# Editing a minibinder against an Alexandrium rhodanese domain

The target is a rhodanese domain-containing protein from Alexandrium.

Target sequence: MVAFQESVKWDDGFEGLFGKEGLVLLDVRNPGEVEEKPHDDSVNVPCKMGDDPSEVMKAAIDDGKIPSDVNAPIIVFCAVGGRSARAVEALRGLGYKQVMNGGGADGVKKAKAAQP

Starting binder: MSRRERRRLRKIEEILKKMEKTRKKIERLIRRLERAIRRGESREKIRQIIDDIVESFGDLPFLAGLILAQ

Structure prediction before any mutation:
């Protein structure tokens, strides 16, 4: 059923990016989702299932919403991890070296709160 | 049952809970859409709610795939 979509899993150890200088929390949910359940200290770059994730990420880089430095640490998340996995793959294809899928917004928020 | 199999079942149960949360989110969004239409809210606002409904439906096949991968 979903086998023809990319297999999407949260990246094990994404929590290790918390604490890195310049970490970006990249929320690829729709604006209405963010309005209903905000995620503090994140940048919202909506990336729908129907969008081309490479084009969306390129535009966000050009707009300065995503750092152009490919060494910037980035945790990408959405509601459950599917949209964020596609965005992570697109960013990795653009040369980003420290980008990880944090899965769902609730899990990322909980992981952030658990940091010392 | 083995320790590994118990871990798999707990993971599947966690994913099923996320599916239930997604179902409830869709239900809320449909009620919000009905209210927005009744209030005569802008086409832009109505389209945004519809987009959220569509994306929420899209979360279900992803979650189903996670169960099958366990």
């Amino acid at each position: 059923m979903v086998a023809f979509q990319e297999s999407v899993k949260w990246d094990d150890g994404f929590e290790g990016l918390f604490g890195k200088e310049g970490l970006v929390l990249l929320d690829v949910r729709n604006p209405g989702e963010v309005e209903e359940k905000p995620h503090d200290d994140s940048v919202n770059v909506p990336c729908k299932m129907g969008d081309d994730p490479s084009e969306v990420m390129k535009a966000a880089i050009d707009d300065g919403k995503i750092p152009s430095d490919v060494n910037a640490p980035i945790i990408v998340f959405c509601a459950v991890g599917g949209r964020s996995a596609r965005a992570v793959e697109a960013l990795r294809g653009l040369g980003y070296k420290q980008v990880m899928n944090g899965g769902g917004a609730d899990g990322v928020k909980k992981a952030k709160a658990a940091q010392p | 049952m083995s320790r590994r199999e118990r871990r798999r079942l707990r993971k599947i149960e966690e994913i099923l809970k996320k599916m239930e949360k997604t179902r409830k989110k869709i239900e809320r969004l449909i009620r919000r859409l009905e209210r927005a239409i009744r209030r005569g809210e802008s086409r832009e606002k109505i389209r945004q709610i519809i987009d959220d409904i569509v994306e929420s439906f899209g979360d279900l096949p992803f979650l189903a795939g996670l169960i099958l991968a366990q």

Every structure and binding outcome here is a computed prediction rather than a measurement.

## Candidate 1: T22->I and D52->E

T22, on the binder's first helix, grazes target V80. D52, on its second, hydrogen-bonds to target N30 and sits near the like-charged E33. Is this pair predicted to help, hurt, or be neutral?

Result: It hurts badly, and the starting design stays. No reliable bound structure emerges. The longer glutamate may misplace the N30 bond, but either edit could be responsible.

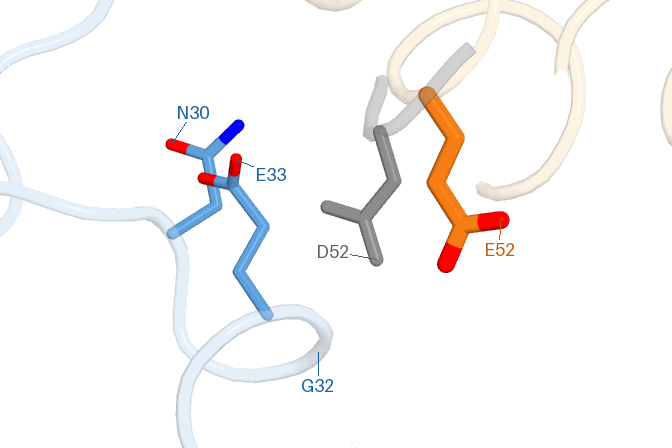
D52->E beside target N30, G32 and E33, with the old side chain gray, the new one orange and the target's residues blue. These views use one predicted model apiece and draw its polar contacts as dashes; the description keeps to bonds found in a majority of the models.

## Candidate 2: K18->Q and F62->W

First-helix K18 rests against target W10, and second-helix F62 against target V8, V80, G81 and G82. Does predicted binding drop?

Result: No, it climbs, and both edits are kept. W62 retains the phenylalanine's partners and adds target K9 and W10, while Q18 only brushes target A79 and V80. Binder Q48 also gains target G32, and binder L66 gains target K9. The larger ring plausibly covers this patch better, though its effect isn't isolated.

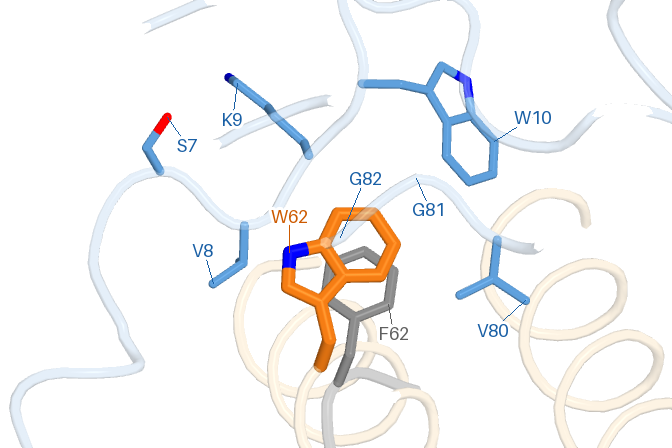
F62->W among target S7 to W10 and V80 to G82.

## Candidate 3: R28->Y, D52->A and D59->E

First-helix R28 forms a salt bridge with target E36, and binder D52 engages target N30 and G32. Second-helix D59 touches target V80 and pairs with target R83. Is modeled binding better after these edits, or not?

Result: Not. It's far worse, with no dependable placement of the binder. Losing a salt bridge and a hydrogen bond could contribute, as could lengthening residue 59.

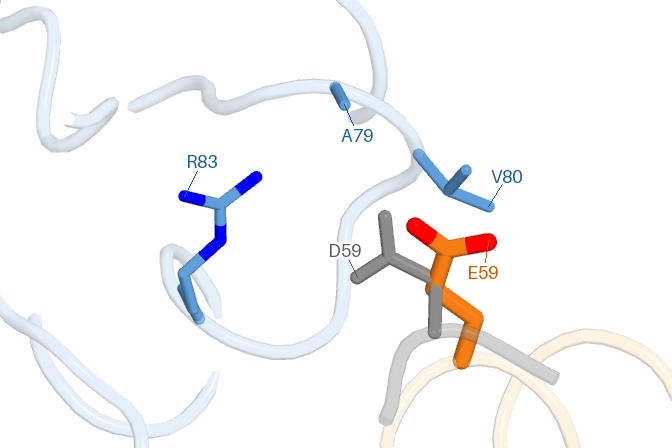
D59->E near target A79, V80 and R83.

## Candidate 4: D59->E

This time the only edit lengthens binder D59, the partner of target V80 and R83, by one carbon. Rate its predicted effect: helps, hurts, or neutral?

Result: Hurts, severely. Again the complex is uncertain. Since the charge is unchanged, the site probably needs aspartate's shorter reach.

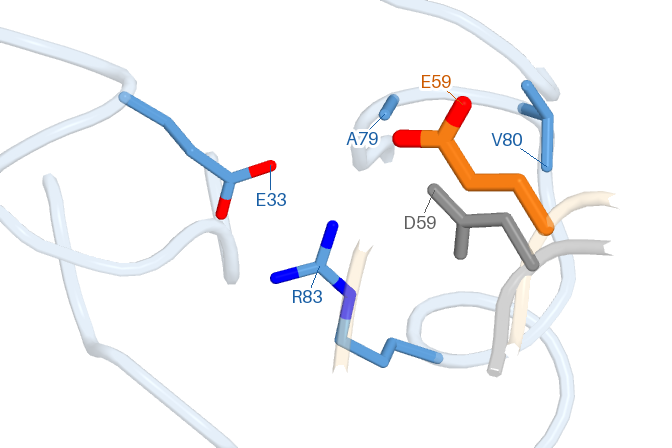
D59->E with target E33, A79, V80 and R83.

## Candidate 5: R32->F and D51->E

Both old residues make salt bridges, first-helix R32 with target E36 and second-helix D51 with target K48, which it also lies against. Does computed binding drop?

Result: Yes, it drops sharply. F32 finds no lasting partner, and E51 keeps its bridge without the packing. Binder Q48 and D52 leave target G32, although binder A64 reaches target F4. The lost bridge and looser fit may both matter.

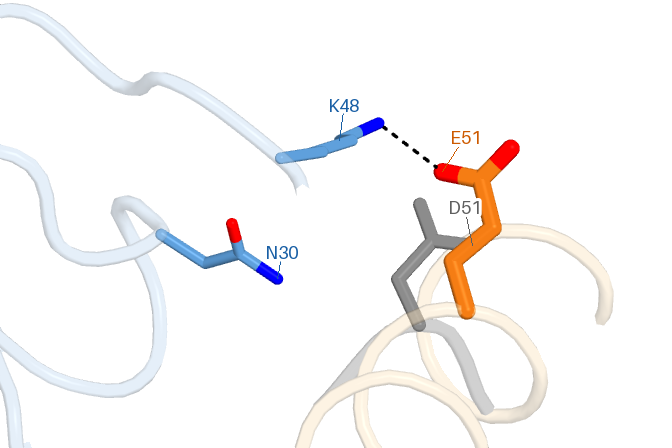
D51->E beside target N30 and K48.

## Candidate 6: Q48->L, D51->E and L66->M

Along the second helix, Q48 touches target G32, D51 pairs with target K48, and L66 leans on target K9 and W10. Is predicted binding better, or not?

Result: Not. It's worse. M66 keeps target W10 and makes a backbone hydrogen bond to target S7, and nearby binder residues add packing. But L48 disengages, E51 only skims target N30 and K48, and binder D52 loses target G32. Those losses seem to outweigh the gains.

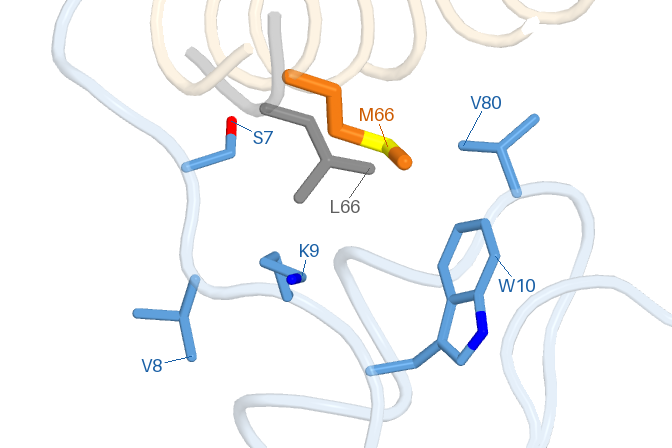
L66->M near target S7 to W10 and V80.

## Candidate 7: K45->R, D51->E and E55->I

These second-helix residues form salt bridges with target E35, K48 and R83, respectively. Binder E55 also hydrogen-bonds to the backbone of target M49. Are the edits expected to help, hurt, or be neutral?

Result: They hurt. R45 hardly reaches target E35, E51 keeps its contacts, and I55 lies against target N30 and K48. Binder D52 loses its hold on target N30 and G32, perhaps because the branched isoleucine crowds N30, though no edit can be singled out.

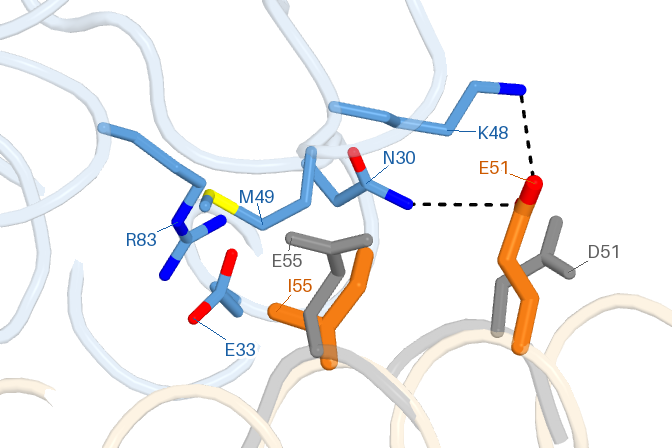
E55->I and D51->E with target N30, E33, K48, M49 and R83.

## Candidate 8: R7->E and E55->S

First-helix R7 has no persistent target contact, while binder E55 engages target K48, M49 and R83. Judge this variant: does modeled binding drop?

Result: No, it climbs, making this the best design so far. S55 trades the glutamate's contacts for a hydrogen bond to target N30. A small polar group may fit better here and ease repulsion among the binder's neighboring acids. E7 stays out of contact, but a contribution from it can't be excluded.

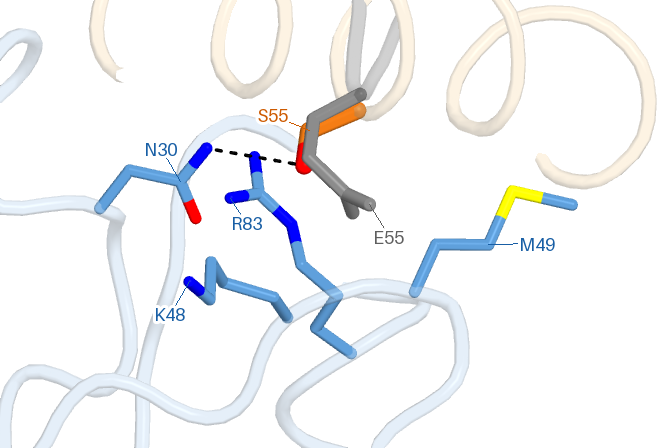
E55->S with target N30, K48, M49 and R83.

## Candidate 9: D51->E

Binder D51 now has a backbone hydrogen bond to target N30, plus its packing and salt bridge with target K48. Is predicted binding better after this single edit, or not?

Result: Not. It's worse. E51 preserves those interactions, yet binder Q48 and D52 both lose target G32. The extra length probably nudges the helix away, which may also have burdened the earlier candidates containing this edit.

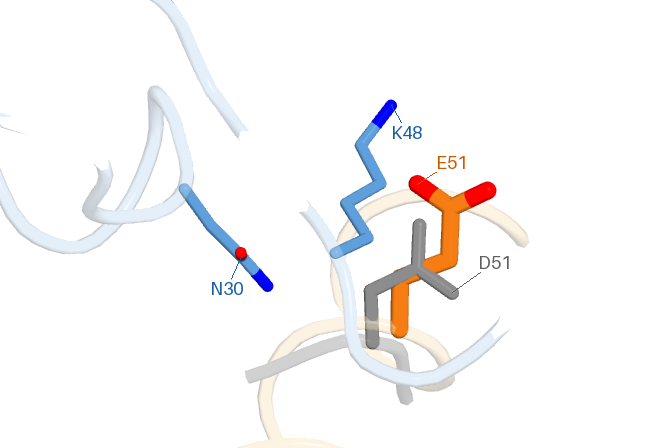
D51->E next to target N30 and K48.

## Candidate 10: R28->M and D52->L

Binder R28 pairs with target E36. Binder D52 holds target N30 and G32, close to the negative E33. Rate the predicted effect: helps, hurts, or neutral?

Result: Hurts, by a lot. M28 loses touch with the target. L52 settles against target G32, E33 and E36 but gives up the N30 bond, and binder D51 loses its own bond to N30. Hydrophobic contact apparently can't replace these polar links, even with the repulsion removed.

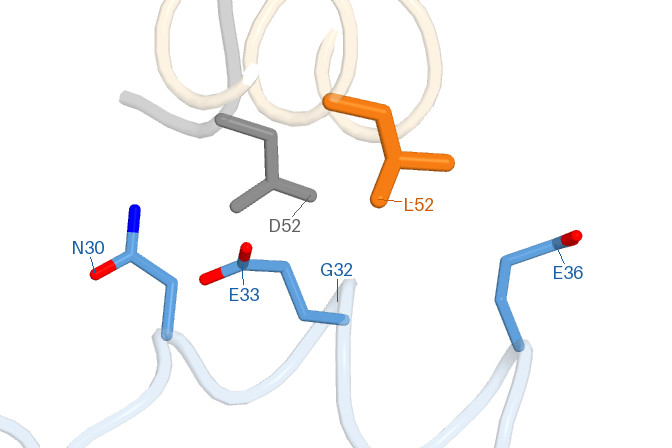
D52->L among target N30, G32, E33 and E36.

## Candidate 11: W62->M and L63->A

Binder W62 covers target V8, V80 to G82 and A85, and hydrogen-bonds to the V80 backbone. Its neighbor L63 also touches target V80. Does computed binding drop?

Result: Yes, steeply, and no trustworthy complex appears. Shrinking both side chains likely removes too much packing around target V80.

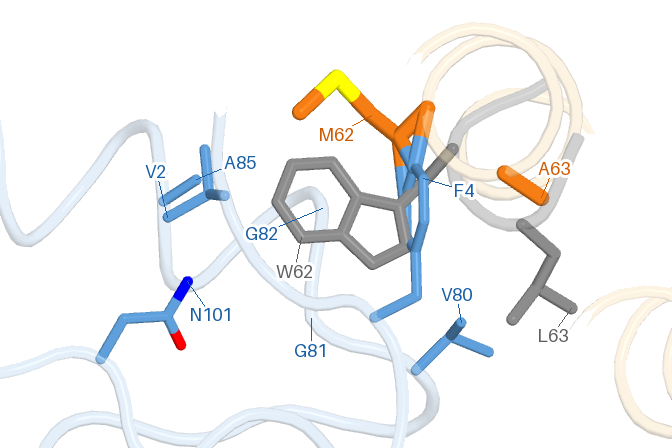
W62->M and L63->A near target F4, V80 to G82 and A85.

## Candidate 12: D52->L and W62->F

Binder D52 hydrogen-bonds to target N30, and binder W62 to the backbone of target V80. Is modeled binding better after replacing both, or not?

Result: Not. It's much worse, and the binder shifts position. L52 meets target G32 and E33, and F62 still covers target V80 to G82. Neither side chain can hydrogen-bond, a likely cause, and binder D51 again loses target N30.

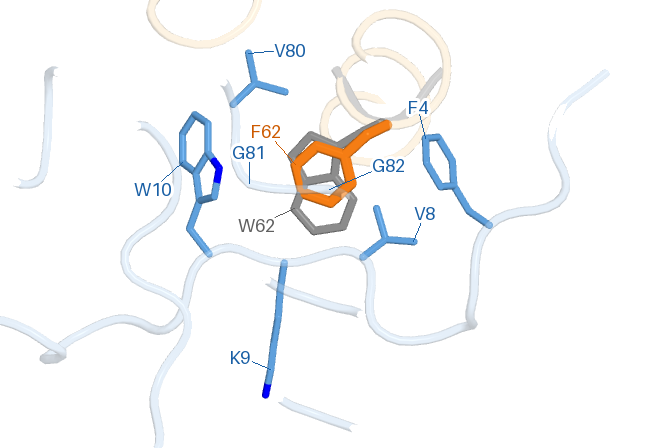
W62->F among target F4, V8 to W10 and V80 to G82.

## Candidate 13: Q18->F, Q48->E and L63->D

Binder Q18 and L63 both rest on target V80, and binder Q48 on target G32. Is the trio predicted to help, hurt, or be neutral?

Result: It hurts greatly, leaving the binder's placement unresolved. A charged aspartate against hydrophobic V80 is a reasonable suspect, but the other edits may share the blame.

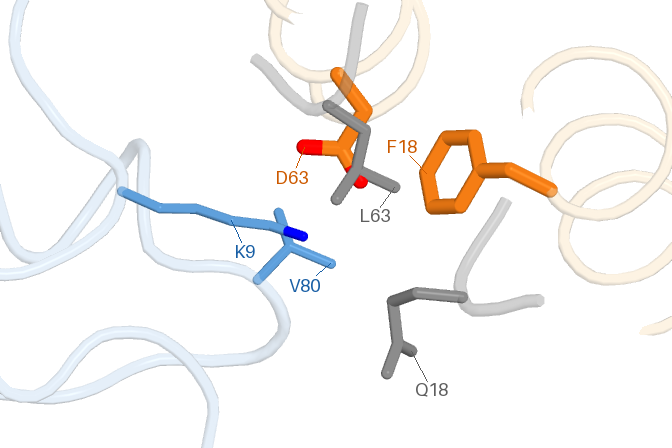
L63->D and Q18->F near target K9 and V80.

## Candidate 14: Q48->Y and V54->A

On the second helix, Q48 contacts target G32 and V54 contacts target M49. Does expected binding drop?

Result: Yes, it drops. Y48 has no stable partner, A54 scarcely reaches target M49, and binder D52 slips off target G32. Tyrosine may be too bulky for its site, and alanine too small to cover the methionine.

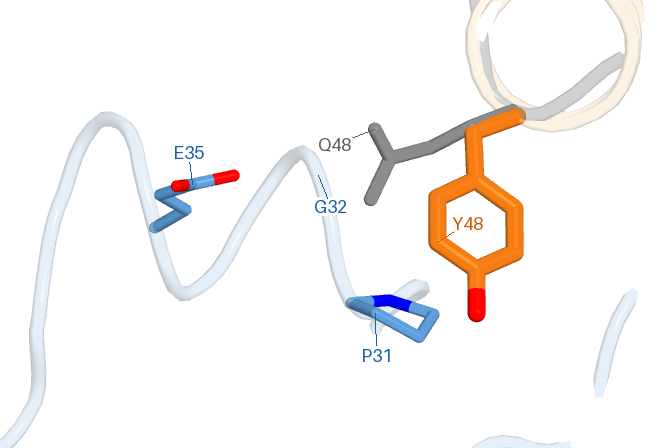
Q48->Y beside target P31, G32 and E35.

## Candidate 15: K25->Y, D51->E and A69->W

First-helix K25 forms a salt bridge with target E33, and binder D51 engages target N30 and K48. A69, near the binder's end, has no consistent partner. Is predicted binding better, or not?

Result: Not. It's far worse. Y25 lies on target E33 and E36, and W69 on target F4 and V8. However, the salt bridges to target E33 and K48 vanish, along with packing on target G32. The added aromatic contact seems a poor exchange.

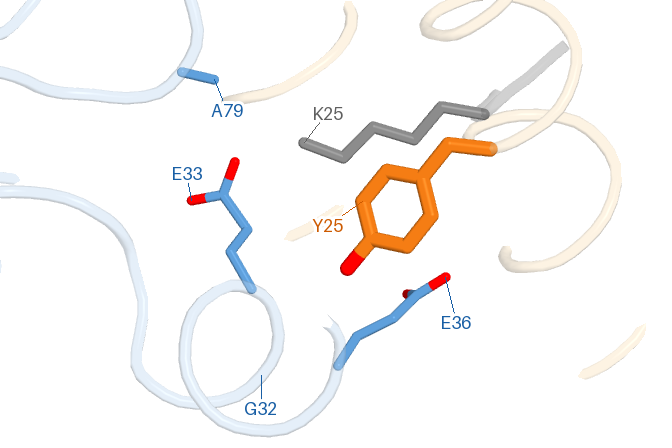
K25->Y with target G32, E33, E36 and A79.

## Candidate 16: G58->D

Second-helix G58, lacking a side chain, only grazes target M49. Rate the modeled effect: helps, hurts, or neutral?

Result: Helps, and the edit is kept. D58 presses against target M49. Binder Q48 gains a hydrogen bond to target E35 and binder W62 a backbone one to target S7, although binder K11 nears the like-charged target K9. Filling the space beside M49 probably matters more than the new charge, which forms no salt bridge.

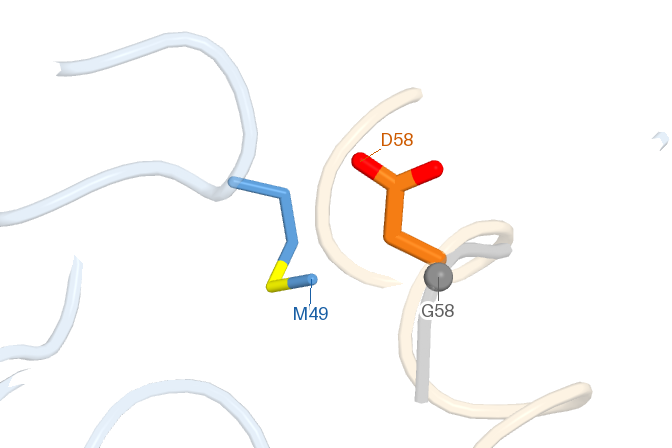
G58->D beside target M49.

## Candidate 17: K45->R, Q48->M and W62->Y

Binder K45 pairs with target E35, and binder Q48 contacts target G32 and E35. Binder W62 spans target S7, V8, V80 to G82 and A85. Does predicted binding drop?

Result: No, it climbs, and all three edits stay. R45 keeps the salt bridge, M48 rests on target P31, and Y62 hydrogen-bonds to the backbones of target V8 and G81. Binder D52 adds a bond to the backbone of target E33, and binder A69 engages target K9. Tyrosine's ring and hydroxyl plausibly suit these loops, but the credit can't be divided.

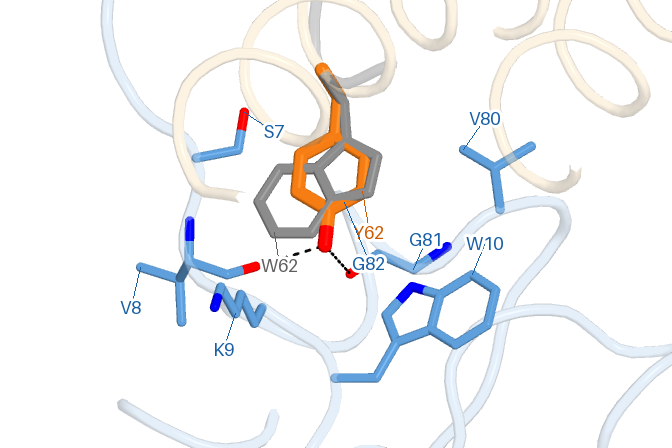
W62->Y among target S7 to W10 and V80 to G82.

## The final design

Candidate 17 is the best overall, with far better predicted binding than the start and a confidently modeled interface. It carries R7->E, K18->Q, K45->R, Q48->M, E55->S, G58->D and F62->Y.

Final binder: MSRRERERLRKIEEILKQMEKTRKKIERLIRRLERAIRRGESRERIRMIIDDIVSSFDDLPYLAGLILAQ

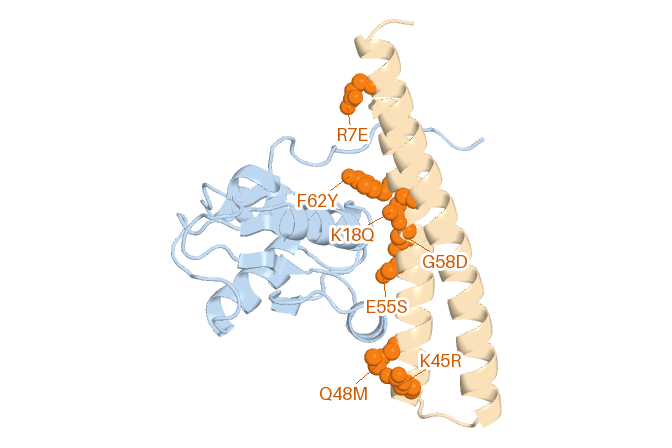
The final complex, with the target pale blue, the binder pale orange and side chains that differ from the start as orange spheres.

## What this target wants

The predictions favor an interface carried mainly by the binder's second helix. Position 62 does best with an aromatic side chain that can hydrogen-bond, tyrosine or tryptophan, between the target loops around V8 and V80. Beside it, the favored designs keep hydrophobic L63 on target V80.

Mid-helix, they favor short polar side chains: D51 for target K48, D52 and S55 for target N30, D58 against target M49, and D59 for target R83. They also retain positive charges at binder positions 25, 28 and 45, facing target E33, E36 and E35, respectively.

The clearest thing to avoid is glutamate at 51 or 59, since each alone weakens predicted binding. Combined edits also argue, less directly, against replacing D52, shrinking 62 and 63, or trading the first helix's salt bridges for hydrophobic bulk.